Computational notes on a nanobody against a PilZ domain-containing protein

Target, a PilZ domain-containing protein from Sphingomonas: MDGFSGDAKGAPNSSPSDQRAHERNPALLMAMLQLEDDDEGPQQVRIRNLSERGLMAEPGYPVSVGTVAVLDLPGVGAVQGKVAWSAEGRIGIALDDSIDPAAVQAAGDS
Starting nanobody: QVQLQESGGGLVQAGGSLRLSCVASGRTISDDFMVWFRQAPGKERKFVAAILSGGTDYAESVKGRFTISRDNAKNTVHLQMNSLKPEDTAVYYCHSVGIEDLEQYWGKGTQVTVSS

Predicted structure:
Amino acid sequence: MDGFSGDAKGAPNSSPSDQRAHERNPALLMAMLQLEDDDEGPQQVRIRNLSERGLMAEPGYPVSVGTVAVLDLPGVGAVQGKVAWSAEGRIGIALDDSIDPAAVQAAGDS
Amino acid sequence: QVQLQESGGGLVQAGGSLRLSCVASGRTISDDFMVWFRQAPGKERKFVAAILSGGTDYAESVKGRFTISRDNAKNTVHLQMNSLKPEDTAVYYCHSVGIEDLEQYWGKGTQVTVSS
């Protein structure tokens, strides 16, 4: 009685893909960002993450909380929000209106 | 009167885990930008993790080890901290920013100490 049919094919699956529709982690999503009080004018920044009500971007320098931000998101166009927090060259932007994150990534693959 | 109250800090050995909680009262935080910061003695307050509407971001030094989450029914944000290192030793602060009113609130902090 020595049958060993231990078929451990397939690792235990706790895939992170469950973090699906509410979060987008694009490998490279760039958008034009215009900050109200920025002498540099519009600049292209990396978008680190986005969701229905907000996004996180890397302008690379501190930005004051409350600063109005306009982003030109591929596929959606201009969206406006305000800087909610700033730390270590990244900012969180709270959007004035909800967006569909999937619409941004689907149209932004130039 | 709005208050953020952190809990779950303490002393833990390197490699261990802690789960921080931040419970809000006087304000519903389900629509707020929620951010964890930490401050080691003599250093500036540093970004750890943020969450809004399920979107998350992490400092590179904690990515893959820490997970931010929210339980809106309990008006609470959590930070699960795994594989802790002595360099994670700091006071951890919960921060909220309303996406409509931009009102900002800070907790009083909870100490995390990771011993070797």
């Amino acid at each position: 009685m020595d049958g060993f049919s231990g078929d451990a094919k397939g690792a235990p699956n706790s895939s992170p893909s469950d973090q699906r529709a509410h979060e987008r982690n694009p490998a490279l999503l760039m958008a034009m960002l215009q900050l109200e009080d920025d002498d540099e004018g519009p600049q292209q920044v990396r978008i680190r993450n986005l969701s229905e009500r907000g996004l996180m971007a890397e302008p690379g320098y501190p930005v004051s909380v409350g600063t109005v931000a306009v982003l030109d998101l591929p596929g959606v166009g201009a969206v406006q929000g305000k800087v909610a927090w700033s730390a270590e060259g990244r900012i969180g932007i709270a959007l004035d209106d909800s967006i569909d994150p999937a619409a941004v990534q689907a149209a932004g693959d130039s | 009167q709005v208050q953020l109250q952190e809990s779950g800090g303490g002393l833990v050995q390197a490699g261990g885990s802690l789960r921080l909680s931040c419970v809000a009262s006087g304000r519903t935080i389900s629509d707020d930008f929620m951010v964890w910061f930490r401050q080691a003695p003599g250093k500036e307050r540093k970004f750890v993790a943020a969450i809004l509407s399920g979107g998350t971001d992490y400092a590179e030094s904690v990515k893959g080890r820490f997970t931010i989450s929210r339980d809106n029914a309990k008006n609470t944000v959590h930070l699960q901290m795994n594989s802790l290192k002595p360099e994670d030793t700091a006071v951890y602060y919960c921060h909220s920013v309303g996406i409509e009113d931009l009102e900002q609130y800070w907790g009083k902090g909870t100490q995390v100490t990771v011993s070797s």

Residues are numbered sequentially along each chain as shown. Structures and binding verdicts alike come from structure prediction; nothing here is measured.

The modelled site is mostly a strand surface on the target. Its middle is nonpolar, with M56, A84, W85 and I93, and charged residues lie around it: R48, R90 and K82 are positive, E88 is negative. The loop residues E52 and R53 lie at one edge. In the starting design, binder F33 packs on M56, A84, W85, G92 and I93, while V35, F47 and A50 also touch W85. Binder D57 forms salt bridges with R48 and R90. From CDR3, V97 packs on A84, I99 on R53 and A94, and L102 on K82, while E100 pairs with R53. Each variant below is compared with the current lead, which at the outset is this design.

1. The first variant is L52Y/D57G, both in CDR2. Once it is adopted, the binder is predicted to bind the target more loosely, and the current lead stays. L52 had made a backbone H-bond to target S51 and packed on G54; D57 had packed on R48 and M56 and paired with R48 and R90. In the new model the binder sits elsewhere: Y52 packs on V70, L71, D72 and A78 and its side chain bonds to the backbone of V79, while G57 makes only slight contact with V70 and Q80. Glycine cannot replace the aspartate's charge, which may contribute, but the two mutations are not separated.

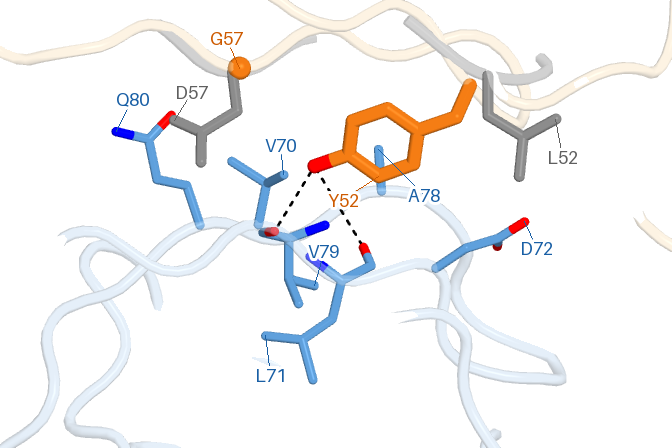
Close-up of L52Y/D57G with the old side chains gray, the new ones orange and target residues V70, L71, D72, A78, V79 and Q80 blue, the old binder laid onto the new pose. In every panel, a dashed line is a polar contact in that particular model; the discussion ignores those that don't recur across predictions.

2. Next comes A50R/G55A, also in CDR2. From what the model says, the pair likely diminishes binding, and by a large margin; the lead is unchanged. A50 packs on target W85, and G55 lies lightly against E23, N49, S51 and M56. The variant gives no reliable placement, so there are no new contacts to read. A long, charged arginine may suit the space beside W85 poorly, though this pair alone cannot assign the blame.

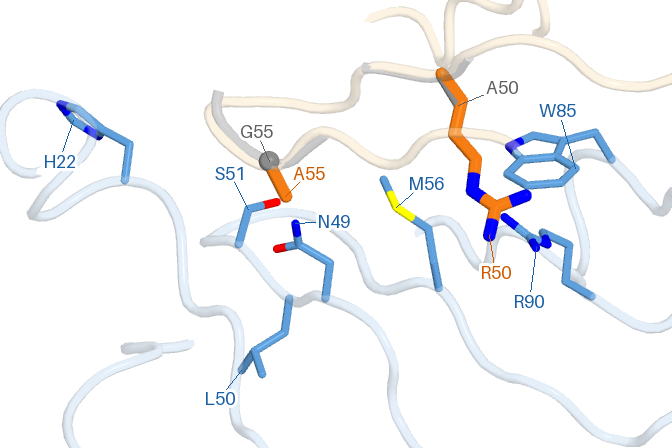
Close-up of A50R/G55A, laid onto the earlier design's pose, with target residues H22, N49, L50, S51, M56, W85 and R90.

3. The variant S53Q/I99L changes CDR2 and CDR3 together. Looking at S53Q/I99L, the predicted binding verdict is favorable, and it becomes the current lead. S53 had only grazed target S51 and R53. Q53 packs on both, H-bonds to S51 and reaches the backbone of E52 and R53 with its side chain. L99 keeps the contacts of I99, on R53 and A94. The longer polar side chain at 53 plausibly helps, but the share due to I99L is unknown.

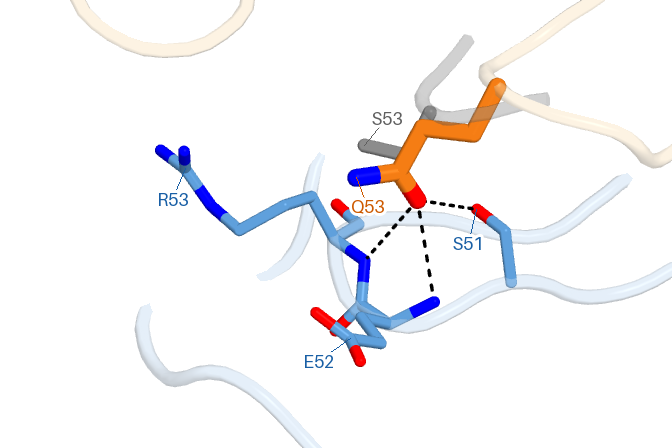
Close-up of S53Q with target residues S51, E52 and R53.

4. L102E is a single mutation in CDR3. It is a large predicted loss for binding, and the lead stays. L102 packs on target K82 and A84 in the current lead. E102 gains a salt bridge with K82 but no longer packs on A84. Elsewhere, Q53 loses its H-bond to S51 and L52 its packing on G54, while F33 picks up A94. The new charge pair evidently does not compensate in the model; lost nonpolar packing is a likely reason.

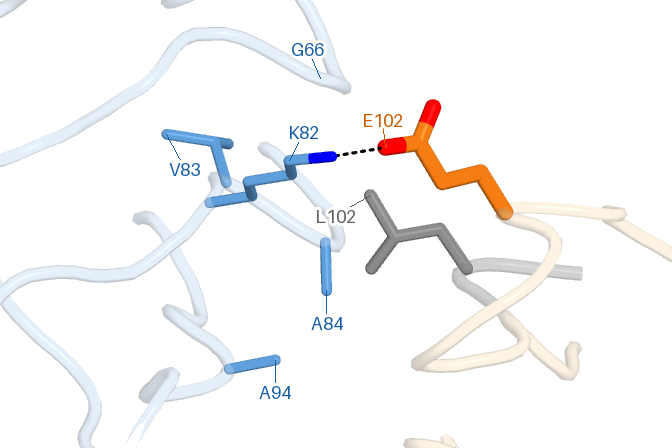
Close-up of L102E with target residues G66, K82, V83, A84 and A94.

5. Q53D returns to CDR2, alone. Once Q53D is adopted, the binder is predicted to bind the target more tightly, and it becomes the current lead. Q53 had bonded to S51 and to the backbone of E52 and R53. D53 gives up the S51 bond but forms a salt bridge with target R53, packs on it and still bonds to its backbone. Binder D31 now pairs with R53 too, and S30 makes a backbone H-bond to it. A negative charge facing this arginine is the likely benefit, despite the nearby like charge of E52.

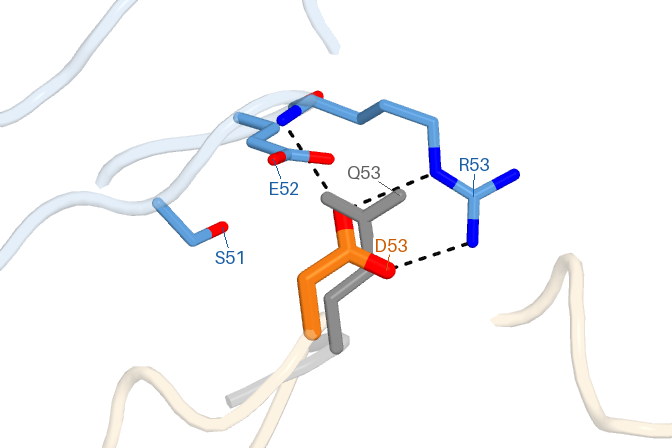
Close-up of Q53D with target residues S51, E52 and R53, the old binder laid onto the new pose.

6. D53T/D57Q removes two negative charges from CDR2. From what the model says, D53T/D57Q likely diminishes binding, by a large margin, so both aspartates remain in the lead. D53 pairs with target R53; D57 pairs with R48 and R90 and packs on R48 and M56. No dependable pose comes back for the variant, so its contacts cannot be compared. Threonine and glutamine are uncharged and cannot form those salt bridges, a plausible reason for the loss, though not one that separates the two positions.

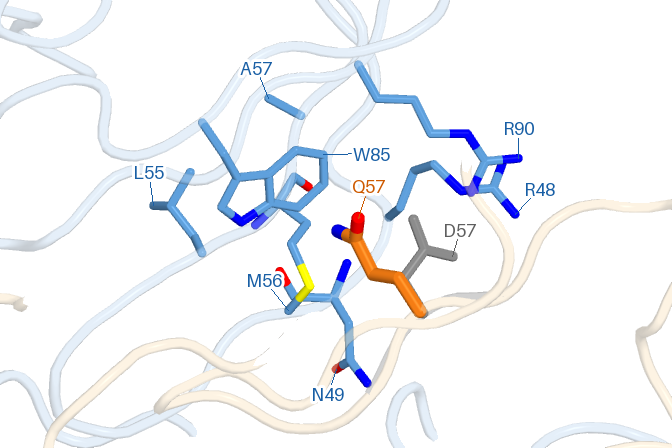
Close-up of D57Q, laid onto the earlier design's pose, with target residues R48, N49, L55, M56, A57, W85 and R90.

7. D53E/Y58A keeps the charge at 53 and trims 58. Looking at D53E/Y58A, the predicted binding verdict is unfavorable, and the lead stays. E53 bonds to S51 and to the backbone of E52, but the salt bridge of D53 with target R53 is gone. S30 and L52 also lose backbone H-bonds, to R53 and S51. A58 keeps the backbone H-bond to R90 that Y58 made. The longer acid may place its charge less well, but a cost from losing the tyrosine side chain cannot be excluded.

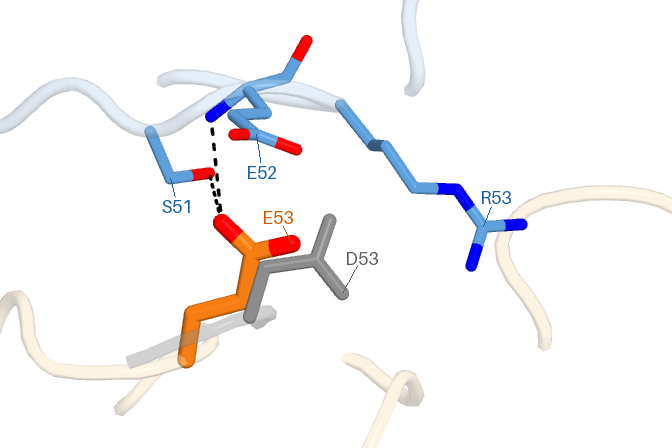
Close-up of D53E with target residues S51, E52 and R53.

8. G54T/G55A alters two neighboring CDR2 glycines. G54T/G55A is a predicted gain for binding, and it becomes the current lead. Neither G54 nor T54 makes a steady target contact. G55 had only skimmed the surface, whereas A55 packs on N49, L50 and S51. D53 gains an H-bond to S51 and keeps its salt bridge with R53, while L52 loses its backbone H-bond to S51. The small added methyl at 55 is a reasonable explanation, with any contribution from T54 unresolved. G55A also occurred in the poor A50R/G55A variant, which puts more suspicion on A50R there.

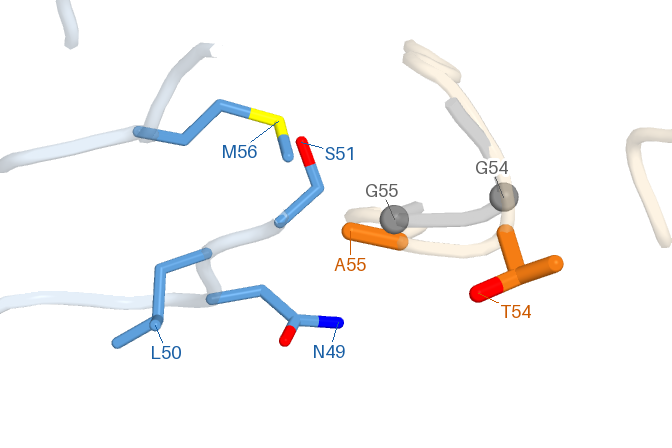
Close-up of G54T/G55A with target residues N49, L50, S51 and M56.

9. F33I/D57G touches CDR1 and CDR2. Once it is adopted, the binder is predicted to bind the target much more loosely, and the lead is kept. F33 packs on M56, W85, G92 and I93; D57 holds its salt bridges with R48 and R90. The variant has no trustworthy pose, so the contacts do not show what fails. Isoleucine is smaller and not aromatic, and glycine has no charge; either change could matter.

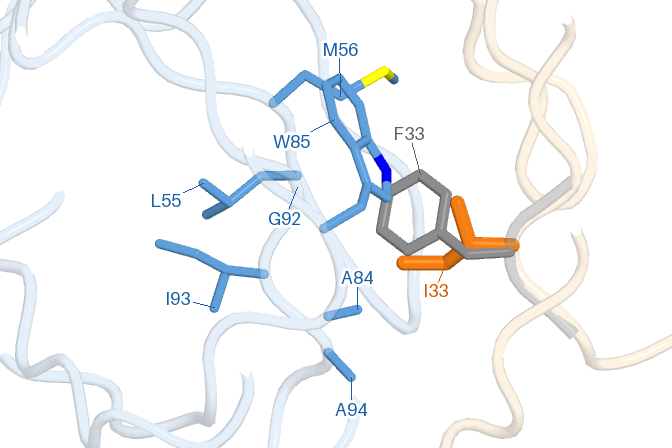
Close-up of F33I, laid onto the earlier design's pose, with target residues L55, M56, A84, W85, G92, I93 and A94.

10. Y58R/L102R adds two positive charges. From what the model says, Y58R/L102R likely diminishes binding, and the lead stays. R58 keeps the backbone H-bond to target R90. R102 still packs on K82, now with like charges close together, and loses the A84 contact of L102. That loss also appeared with L102E, so missing nonpolar packing fits both variants, though Y58R may add a cost here.

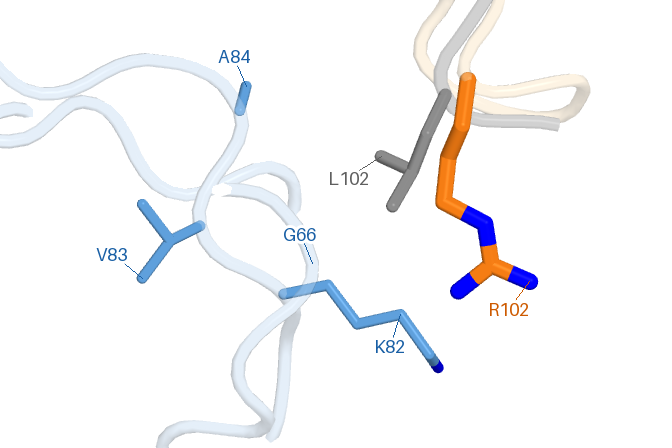
Close-up of L102R with target residues G66, K82, V83 and A84.

11. D57R/L102G pairs a charge reversal with the removal of a side chain. Looking at D57R/L102G, the predicted binding verdict is strongly unfavorable; neither mutation is carried forward. D57 faces R48 and R90, and L102 packs on K82 and A84. The model settles on no clear pose. Arginine at 57 would bring positive charge toward two target arginines, and glycine at 102 offers no side chain for packing, so both are plausible problems.

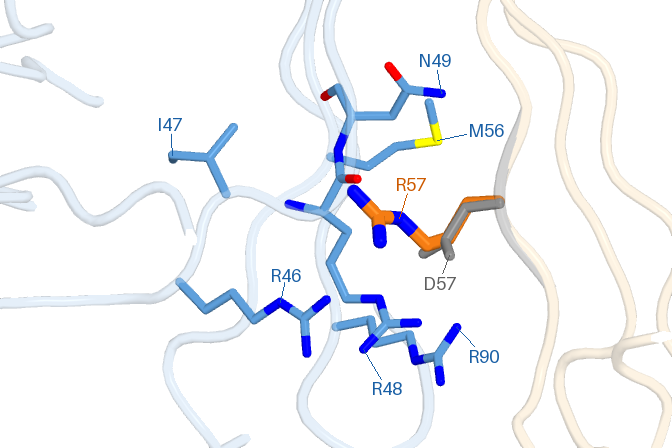
Close-up of D57R, laid onto the earlier design's pose, with target residues R46, I47, R48, N49, M56 and R90.

12. A59Q is a single mutation at the end of CDR2. A59Q is predicted to be binding-neutral, and the lead keeps A59. The alanine only brushes target R90; Q59 forms an H-bond to E88. At the same time, binder E60 loses its salt bridge with R48, and K63 no longer lies close to that arginine. The new polar contact may simply be offset by the lost charge pair.

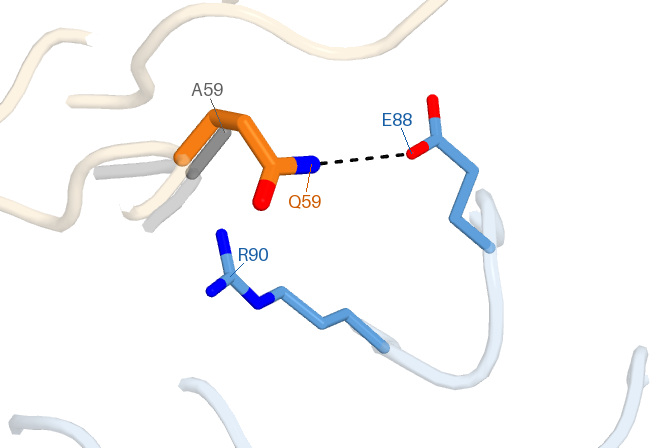
Close-up of A59Q with target residues E88 and R90.

13. F33I/T56Q tests isoleucine at 33 again, with a different partner. Once it is adopted, the binder is predicted to bind the target much more loosely, and the lead stays. I33 packs on A84 and W85 but loses F33's contacts with M56, G92 and I93. Q56 keeps the backbone H-bond to N49 that T56 made. L52 gains M56 and G92, which does not rescue the verdict. The smaller, non-aromatic side chain at 33 is a likely contributor, though T56Q is not cleared.

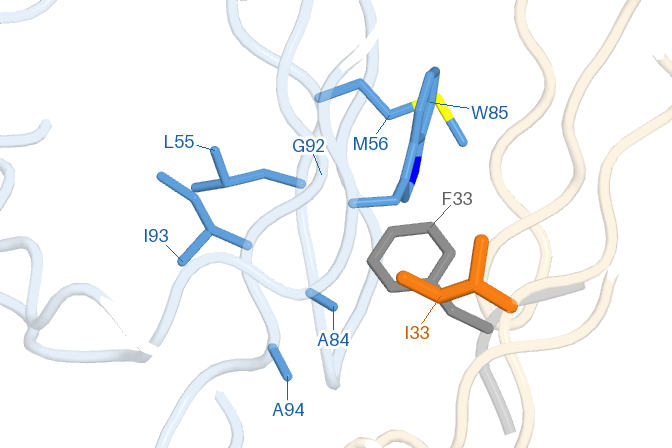
Close-up of F33I with target residues L55, M56, A84, W85, G92, I93 and A94.

14. L102N is tried alone. From what the model says, L102N likely diminishes binding, so L102 remains. The leucine packs on K82 and A84; N102 makes only a marginal contact with K82. Asparagine is shorter in reach and polar, a poor substitute for nonpolar packing, in keeping with the other changes at 102.

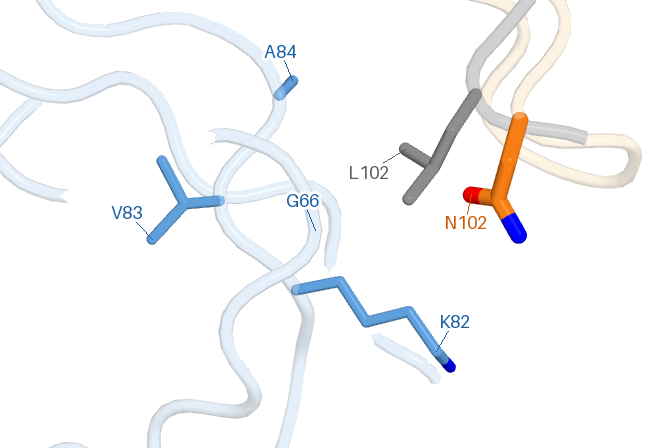
Close-up of L102N with target residues G66, K82, V83 and A84.

15. A55Y/Q104F introduces two aromatic side chains. Looking at A55Y/Q104F, the predicted binding verdict is strongly unfavorable, and the lead is unchanged. Y55 packs only on N49, where A55 also touched L50 and S51. F104 extends Q104's contact with V65 to G66 and K82. The whole binder shifts: F33 loses M56 but gains A84 and A94, while S30 and D31 lose their bonds to target R53. Tyrosine's bulk at 55 may drive this, but Q104F could share the blame.

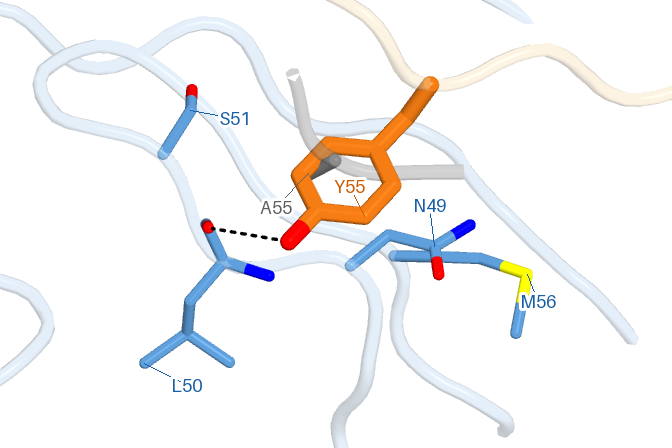
Close-up of A55Y with target residues N49, L50, S51 and M56.

16. D53S/A55V changes both sides of T54. D53S/A55V is a large predicted loss for binding, and the lead stays. D53 had bonded to S51 and paired with target R53; S53 makes no steady contact. V55 still packs on N49 and L50 but not S51, and S30 loses its backbone H-bond to R53. The missing negative charge at 53 is a likely reason, with the effect of the larger side chain at 55 left open.

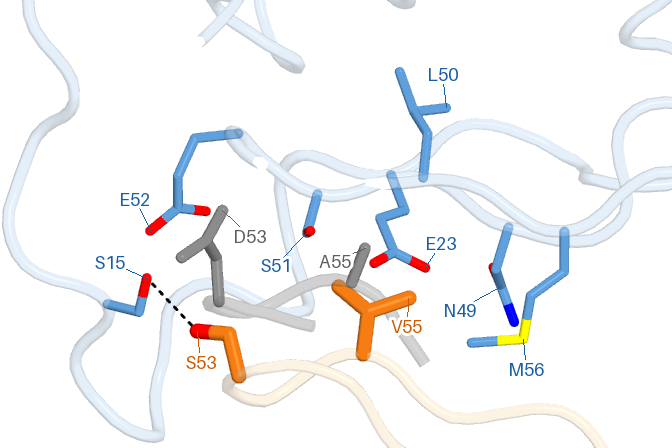
Close-up of D53S/A55V with target residues S15, E23, N49, L50, S51, E52 and M56.

The best design overall is the one reached with G54T/G55A. It differs from the start by S53D, G54T, G55A and I99L, and is predicted to bind far better than the start.

Final nanobody: QVQLQESGGGLVQAGGSLRLSCVASGRTISDDFMVWFRQAPGKERKFVAAILDTATDYAESVKGRFTISRDNAKNTVHLQMNSLKPEDTAVYYCHSVGLEDLEQYWGKGTQVTVSS

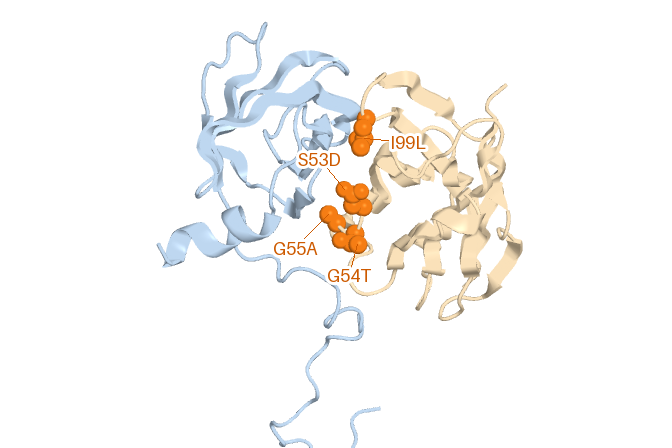
The whole final complex, with the target pale blue, the binder pale orange and the side chains that differ from the start as orange spheres.

What this target wants, as far as the predictions favor anything, is a nonpolar center with acids facing its arginines. At 33, they favor phenylalanine over the M56, W85 and I93 surface; isoleucine fares badly both times, always with a partner mutation. At 102, leucine packing on K82 and A84 is the best supported choice: glutamate and asparagine each lose when tested alone, and arginine and glycine lose in pairs. Even a salt bridge to K82 does not make up for leucine.

At 53, aspartate facing target R53 is favored. It beats glutamine directly, while glutamate, threonine and serine lose only in combinations. At 57, keeping aspartate near R48 and R90 looks prudent, since glycine, glutamine and arginine all appear in losing variants, though never alone. At 55, alanine looks suitable and larger side chains look risky, again from paired mutations. A50 and L52 are best left alone on thinner evidence, one paired variant each. Position 59 tolerates glutamine without a predicted benefit. The main things to avoid are polar or charged replacements at 102, loss of the acids at 53 and 57, and bulk at 55.